A helical minibinder against a fungal propeptide

The starting design was a 90-residue minibinder that laid its second and third helices against a proteinase inhibitor propeptide from Sphaerosporella brunnea. The target sequence may represent a single domain of that protein.

Target: MKFPTLALALLAAAPSALATEKLYIVTFSNETPNSEVVAARDHLARNGCKITHEYTLIKGFAATCPEATMADYQVSAQSNKYKPTVEEDQVVTIWNGGSS

Starting design: SRELVAAIARRIEEEINSGRFSPRARRILRMMLEIVRDNPGYSVEEMYDVVMEFKDFSRLQKRVLGEKYKEDYERLLSVLDDFEEMVESQ

Predicted structure:
């Protein structure tokens, strides 16, 4: 029976509520084609990021992402001709401590 | 106006070379300088749009990066305020 083994493996996966999300600012050099910026934004949006700011003249955007999503993106982006600069929010943010 | 654009570009260059900014804030100034140099014919309205986008971006950076970079980004925003005044005086 295949189902019990697969079900146990899936149950061992942590709930997404344990994933840490951070605000990231992703920017590219001015020579970067707009299509590359849009592709990066759409990729991150498809993979659990919420796009919070988009810029017209500046080649970039801001997004809240699970840390794992951004880490995977940065690894894959190392092979790109147009590498992003990624700046991350401080883990200790005022917004998370609104009740404390 | 070419004179306005040239004046703003000159001031950005001075600020980059001043030693007063962290590498992070200098990167923002270089991004702006590149746009301005690539577009010497920007109208007053187009130049205003550039200044305001960089102000919005710099405010976000200041908020995100926290207390440690606050003074650096306040200095950057002061320069951008000067540019806004220059544009508005046209």

All structures and changes in binding described here were computed, and none was measured.

Helix 3 supplied most of the interface. Its Val50, Glu53 and Phe54 met the target loop running from Tyr55 to Ile58, while Phe57, Leu60, Gln61 and Val64 lay across the target's strand residue Ile25 and its neighbours. On helix 2, Arg24 formed a salt bridge with target Glu87, Arg27 hydrogen-bonded to target Thr27 and Thr85, and Glu34 to target Asn30. The binder's Met31 and Ile35 touched the target's Ile58 and Leu57, respectively. Each round altered the parent, meaning the best design up to that point, and was judged against it.

Round 1. Glu53Lys gave a large predicted loss. In the parent, this helix 3 glutamate nestled against the target's Tyr55, Thr56, Leu57 and Ile58, hydrogen-bonding to the backbone from Thr56 to Ile58. With lysine, no binding mode could be modelled reliably. A carboxylate can accept hydrogen bonds from backbone NH groups, whereas lysine's ammonium group can only donate them, which probably explains the loss.

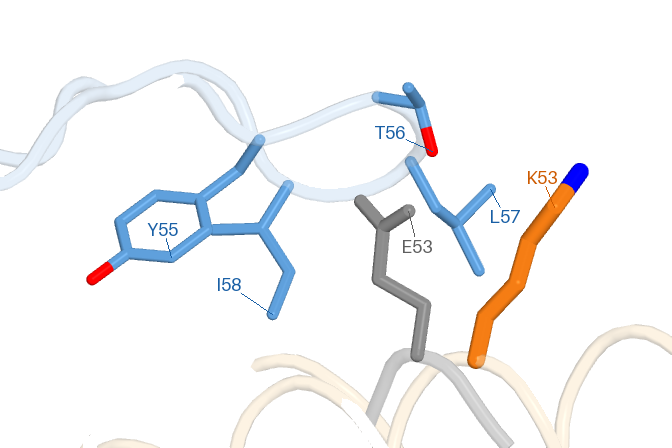
Glu53Lys beside target Tyr55, Thr56, Leu57 and Ile58, with the old side chain gray, the new one orange and the target's residues blue. The close-ups each come from a single predicted structure, whose polar contacts are dashed; the text counts only contacts that most of the models share.

Round 2. Ile35Asn left predicted affinity essentially unchanged. The isoleucine on helix 2 had rested on target Leu57, which the polar asparagine only grazed, and binder Asp56 picked up a hydrogen bond to target Tyr55. Either the hydrophobic contact was worth little or the new bond offset it. The parent was retained.

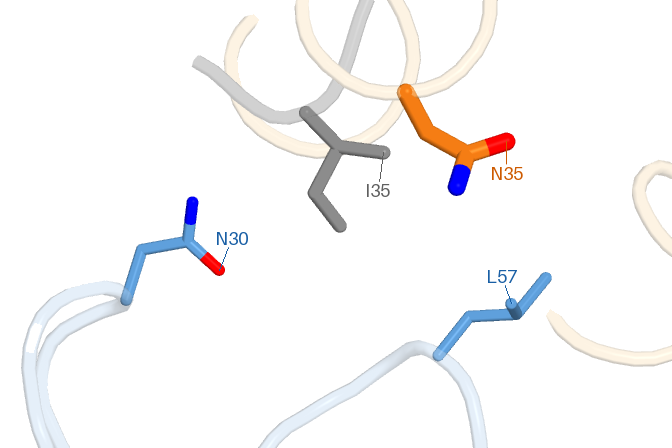
Ile35Asn with target Asn30 and Leu57.

Round 3. With Glu53Met and Arg63Asn together, predicted binding was much weaker. The complex had no dependable pose. Arg63, on helix 3, had made no lasting contact with the target, so suspicion fell on methionine, which has glutamate's reach but cannot reproduce its bonds to the loop backbone. The two changes were not separated.

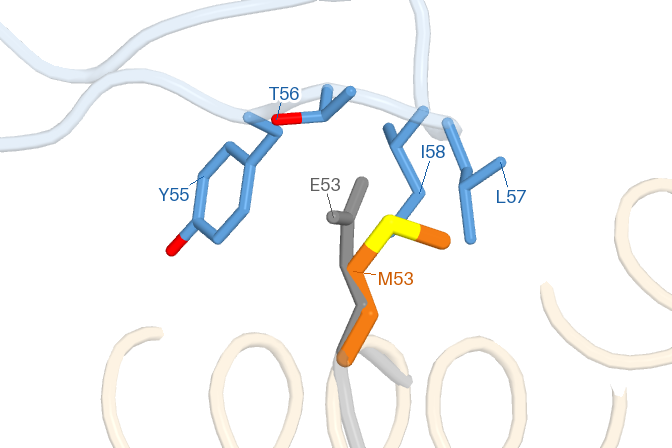
Glu53Met, laid onto the parent's pose, with the target loop from Tyr55 to Ile58.

Round 4. Phe57His produced a predicted gain. Phenylalanine, on helix 3, had lain against the target's Ile25, Thr27, Tyr55 and Ile58. The smaller, more polar histidine kept Tyr55 and Ile58 and added a hydrogen bond to Tyr55, while binder Met31 drew away from target Ile58. The new bond may have helped, but with so much packing surrendered, the contacts did not fully explain the gain. This variant became the parent.

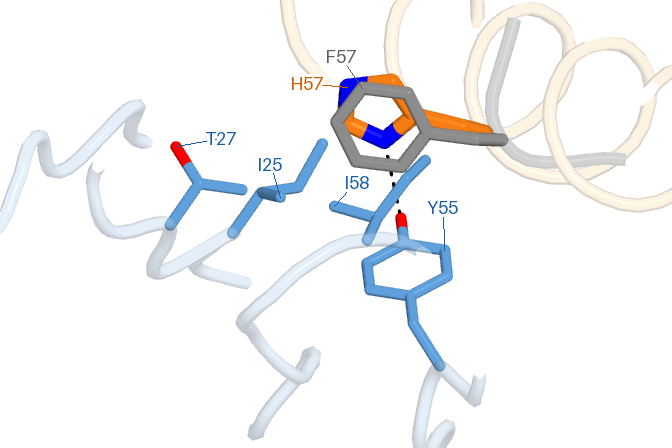
Phe57His among target Ile25, Thr27, Tyr55 and Ile58.

Round 5. The pair Met31Lys and Phe83Leu was predicted to bind far worse. Met31 had only brushed the target's Asn30 and Ile58, Phe83 on helix 4 had no regular contact with the target, and the variant could not be placed with confidence. Shrinking the phenylalanine might have disturbed the binder's own packing, but this round could not assign the loss to either change.

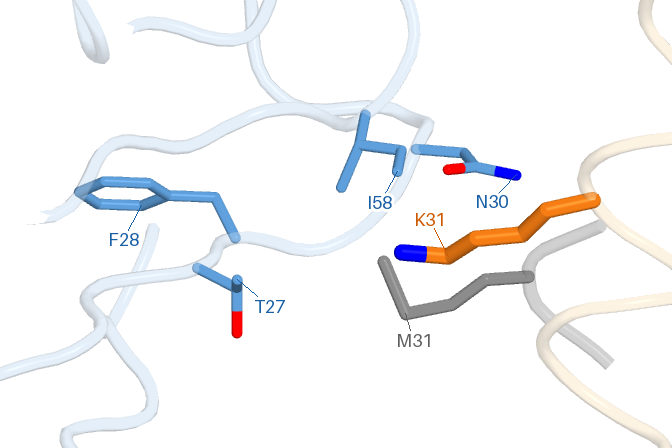
Met31Lys near target Thr27, Phe28, Asn30 and Ile58.

Round 6. Predicted affinity rose with Ile28Thr and Met31Lys, both on helix 2. Position 28 made no persistent contact with the target before or after. Where methionine had made only glancing contacts, Lys31 hydrogen-bonded to the backbone of target Phe28, and its own backbone bonded to target Asn30. Lysine is a good donor to an exposed carbonyl and was the likelier contributor, though neither change was tested alone. The result also pointed to Phe83Leu as the trouble in round 5. Both changes were carried forward.

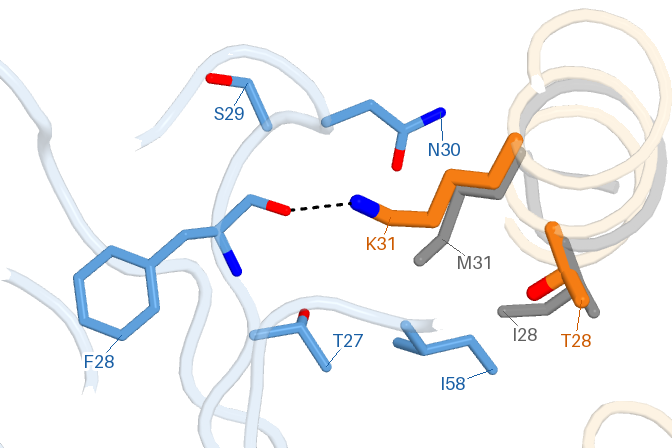
Met31Lys and Ile28Thr with target Thr27, Phe28, Ser29, Asn30 and Ile58.

Round 7. Leu60Val caused a steep fall in predicted affinity. Leucine had reached from helix 3 to target Ile25, and with valine the binder's placement became uncertain. Valine is also hydrophobic, but it is shorter and, being branched at the beta carbon, less suited to a helix. Either property could have mattered.

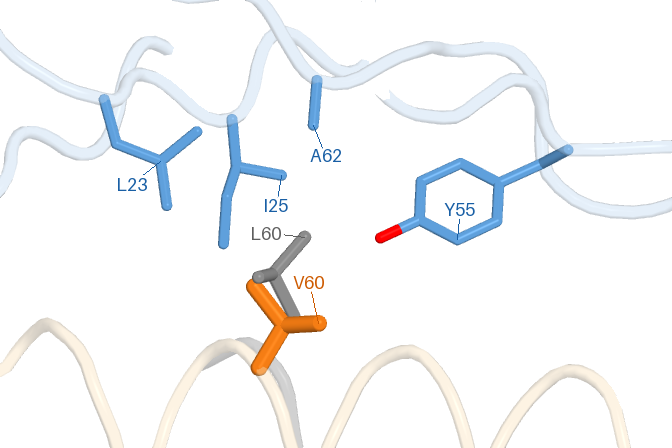
Leu60Val, laid onto the parent's pose, with target Leu23, Ile25, Tyr55 and Ala62.

Round 8. Glu53Asp brought a large predicted loss. No convincing pose replaced the one in which glutamate had gripped the backbone of target Thr56, Leu57 and Ile58. Aspartate has the same charge but one methylene fewer, so the loop appeared to require a carboxylate delivered at a particular distance from the helix.

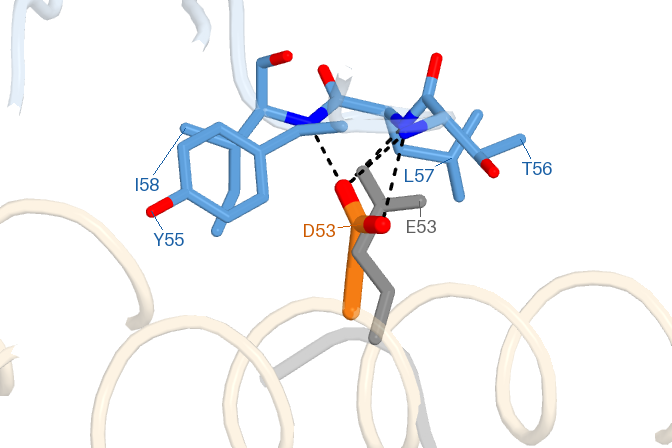
Glu53Asp with the target loop from Tyr55 to Ile58.

Round 9. Combining Phe54Tyr with Gln61Tyr made predicted binding much weaker. On helix 3, Phe54 had leaned on target Ile58, and Gln61 had covered target Ile25 while hydrogen-bonding to Glu87. The variant yielded no trustworthy complex. A hydroxyl added at a hydrophobic contact or a bulky ring in place of a flexible amide could each have been responsible.

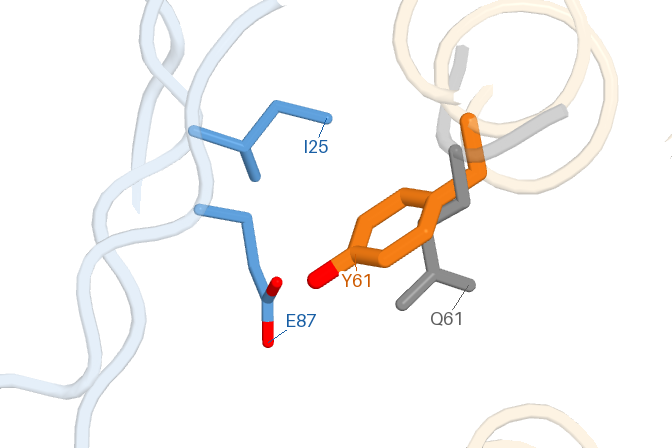
Gln61Tyr with target Ile25 and Glu87.

Round 10. A variant carrying Glu53Phe and Phe54Asn was predicted to bind far worse. It gave up both the glutamate that bonded to the target's loop backbone and the ring that rested on target Ile58, and its pose was unresolved. Polar and nonpolar groups had in effect traded places, plausibly mismatching both sites.

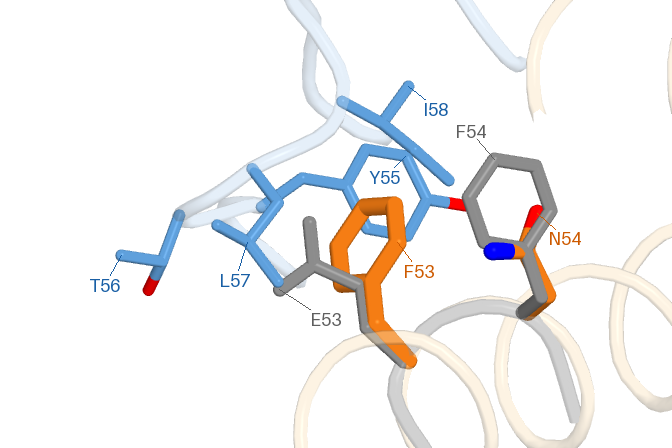
Glu53Phe and Phe54Asn, laid onto the parent's pose, with the target loop from Tyr55 to Ile58.

Round 11. Predicted affinity fell sharply with Ile35Val and Asp49Glu. Ile35 had lightly touched the target's Asn30 and Leu57, and valine held no contact. Position 49, on helix 3, skimmed target Leu57 with either acid. The backbone of binder Lys31 also lost its hydrogen bond to target Asn30, hinting at a shift of helix 2. These small differences did not readily explain so large a loss, especially as position 35 had earlier tolerated asparagine.

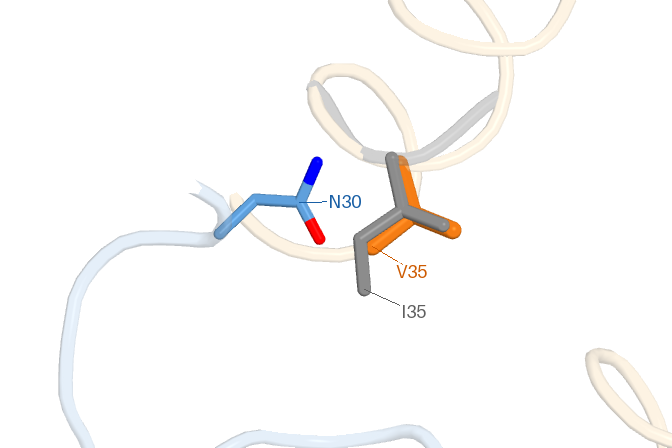
Ile35Val near target Asn30, with the old binder laid onto the new pose.

Round 12. The reversion His57Phe made no appreciable difference to predicted binding. Phenylalanine gave up the hydrogen bond to target Tyr55 and recovered contact with target Ile25 and Thr27. Binder Asp56 now hydrogen-bonded to Tyr55, and both it and Leu60 pressed against that residue. These exchanges may have balanced, so histidine's advantage in round 4 seemed to depend on the rest of the design. The parent kept His57.

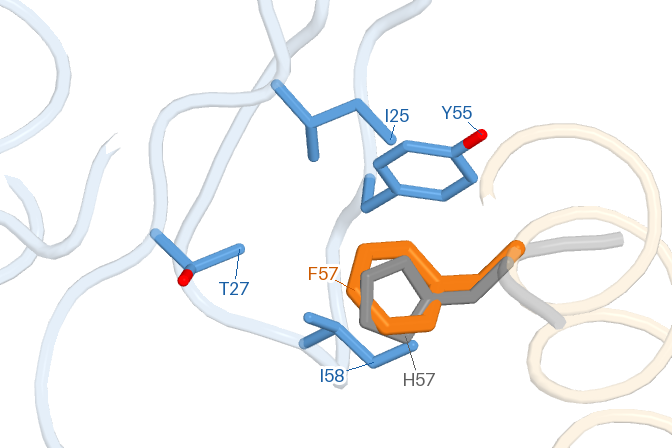
His57Phe among target Ile25, Thr27, Tyr55 and Ile58.

Round 13. With Glu53Leu, predicted binding was far weaker. The modelled complex was no longer well defined. Leucine might seem a natural partner for the target's Leu57 and Ile58, but it offers nothing to the backbone groups that glutamate had satisfied, and burying them unpaired would probably be costly.

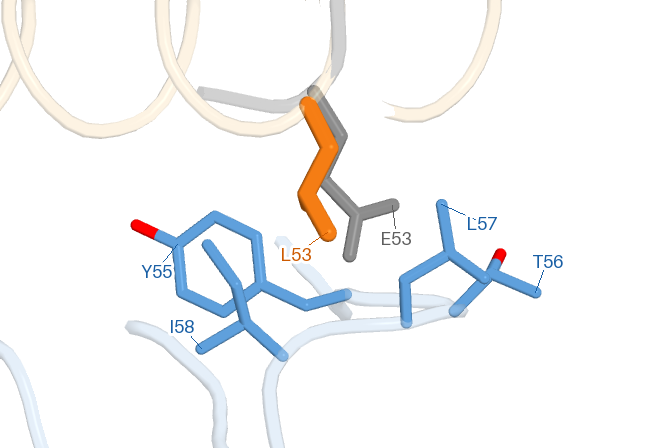
Glu53Leu, laid onto the parent's pose, with the target loop from Tyr55 to Ile58.

Round 14. Glu53Phe, on its own, gave a large predicted loss. Again no reliable pose emerged, suggesting that a ring next to target Tyr55 could not replace glutamate's hydrogen bonds. This change alone was therefore enough to account for round 10, and the effect of Phe54Asn remained unknown.

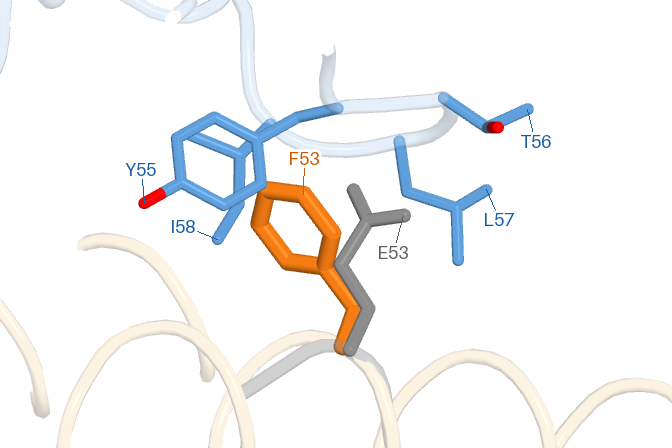
Glu53Phe, laid onto the parent's pose, with the target loop from Tyr55 to Ile58.

Round 15. Val64Asn lowered predicted affinity greatly. Valine, on helix 3, had fitted against the target's Leu23, Ile25 and Glu88, with its backbone hydrogen-bonded to that of Gln90. The asparagine variant found no secure position. A polar amide was presumably a poor match for the hydrophobic patch formed by Leu23 and Ile25.

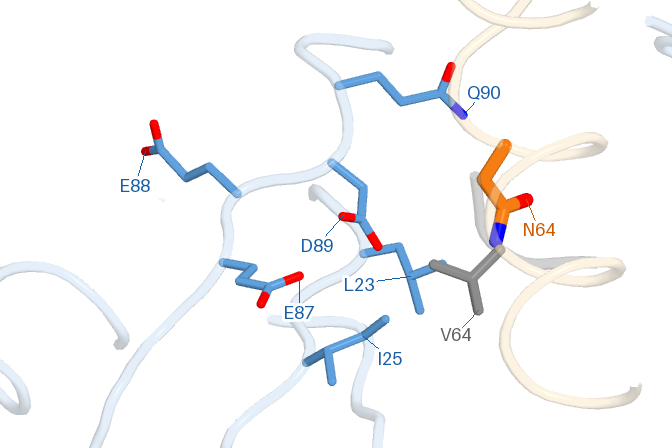
Val64Asn with target Leu23, Ile25 and the stretch from Glu87 to Gln90.

Round 16. Glu34Asp and Glu53Arg together led to a large predicted loss. Glu34 had hydrogen-bonded to target Asn30, and Glu53 to the loop backbone, but the variant's pose was too uncertain to interpret. Arginine, like lysine in round 1, put a positively charged donor where an acceptor seemed necessary. It was the likelier cause, although a cost from shortening Glu34 could not be excluded.

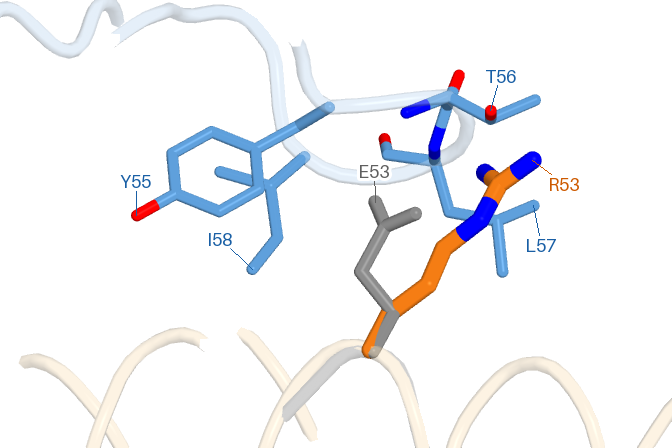
Glu53Arg, laid onto the parent's pose, with the target loop from Tyr55 to Ile58.

Round 17. The Lys31Glu variant was predicted to bind worse. The hydrogen bonds to the backbone of target Phe28 and to Asn30 disappeared, leaving only a faint contact with Asn30. A carboxylate cannot donate to a backbone carbonyl, so this single change supported the idea that lysine's donor group was useful here.

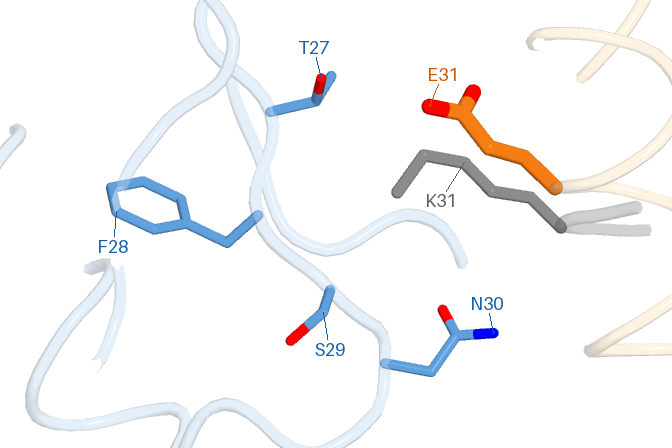
Lys31Glu with target Thr27, Phe28, Ser29 and Asn30.

Round 18. With Glu34Gly and Leu65Trp, predicted binding was stronger. Glycine forfeited the hydrogen bond to target Asn30 and scarcely met it. On helix 3, Leu65 had simply rested on target Glu87, whereas tryptophan hydrogen-bonded to that residue and spread over both it and Gln90. The indole's broad face and NH donor offered the more evident explanation, but the gain belonged to the pair. Both changes entered the parent.

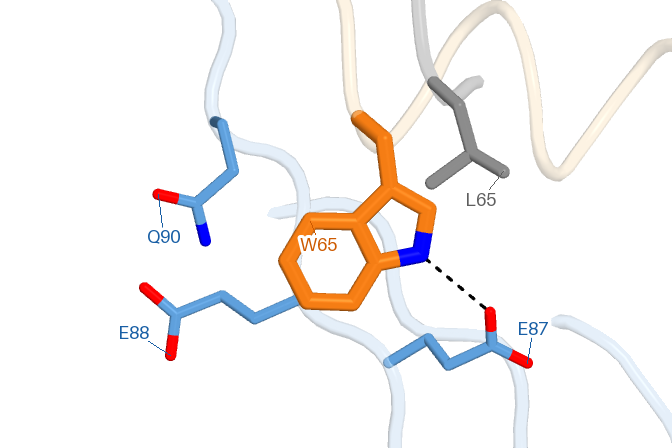
Leu65Trp with target Glu87, Glu88 and Gln90.

Round 19. Gln61Asn with Val64Thr resulted in much weaker predicted binding. The shorter Asn61 still touched target Ile25 but no longer reached Glu87. Thr64 stayed against the target's Leu23, Ile25 and Glu88 and met Asp89, but lost Glu87 and the backbone bond to Gln90. Although binder Leu60 gained contact with target His53, binder His57 lost its hydrogen bond to target Tyr55, and Trp65 let go of Glu87. Two conservative changes thus seemed to loosen helix 3 along much of its length, with their individual shares unknown.

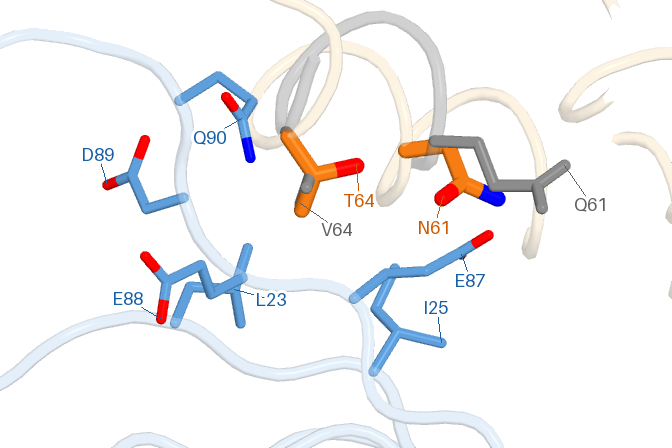
Val64Thr and Gln61Asn with target Leu23, Ile25 and the stretch from Glu87 to Gln90.

The best design overall came from round 18 and carried Ile28Thr, Met31Lys, Glu34Gly, Phe57His and Leu65Trp. It was predicted to bind far better than the starting design, and its interface was modelled with confidence.

Final design: SRELVAAIARRIEEEINSGRFSPRARRTLRKMLGIVRDNPGYSVEEMYDVVMEFKDHSRLQKRVWGEKYKEDYERLLSVLDDFEEMVESQ

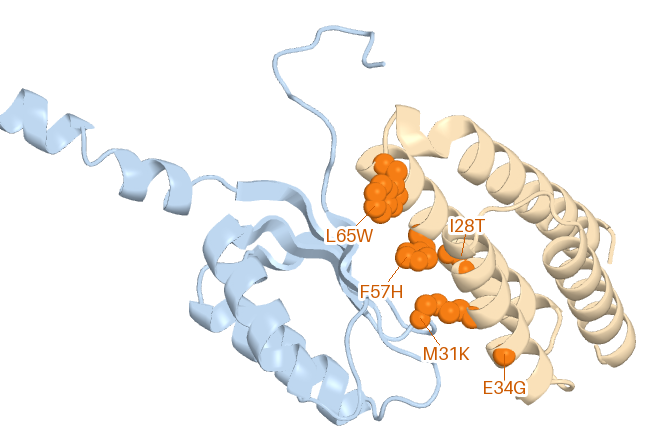
The whole final complex, with the target pale blue, the binder pale orange and the side chains that differ from the start shown as orange spheres.

For this target, the predictions favored above all a glutamate at binder position 53, bonded to the backbone of target Thr56 to Ile58. Every variant with a shorter acid, a base or a hydrophobic residue there suffered a large predicted loss. Around it, the binder's Ile35, Val50 and Phe54 covered the target's Leu57 and Ile58, and position 57 accepted either histidine or phenylalanine beside target Tyr55.

On the target's Leu23 and Ile25, the predictions favored hydrophobic side chains of matching size, namely the binder's Leu60 and Val64, with Arg63 also touching Leu23. At the margins they favored long hydrogen-bond donors: Lys31 toward the backbone of target Phe28, and Gln61 and Trp65 toward target Glu87, though support for these last two came only from paired changes. Besides any replacement of Glu53, the changes to avoid on this evidence were an acid at position 31, a shorter side chain at 60, a polar one at 64 and, less certainly, altering Gln61 or shrinking Phe83 away from the interface.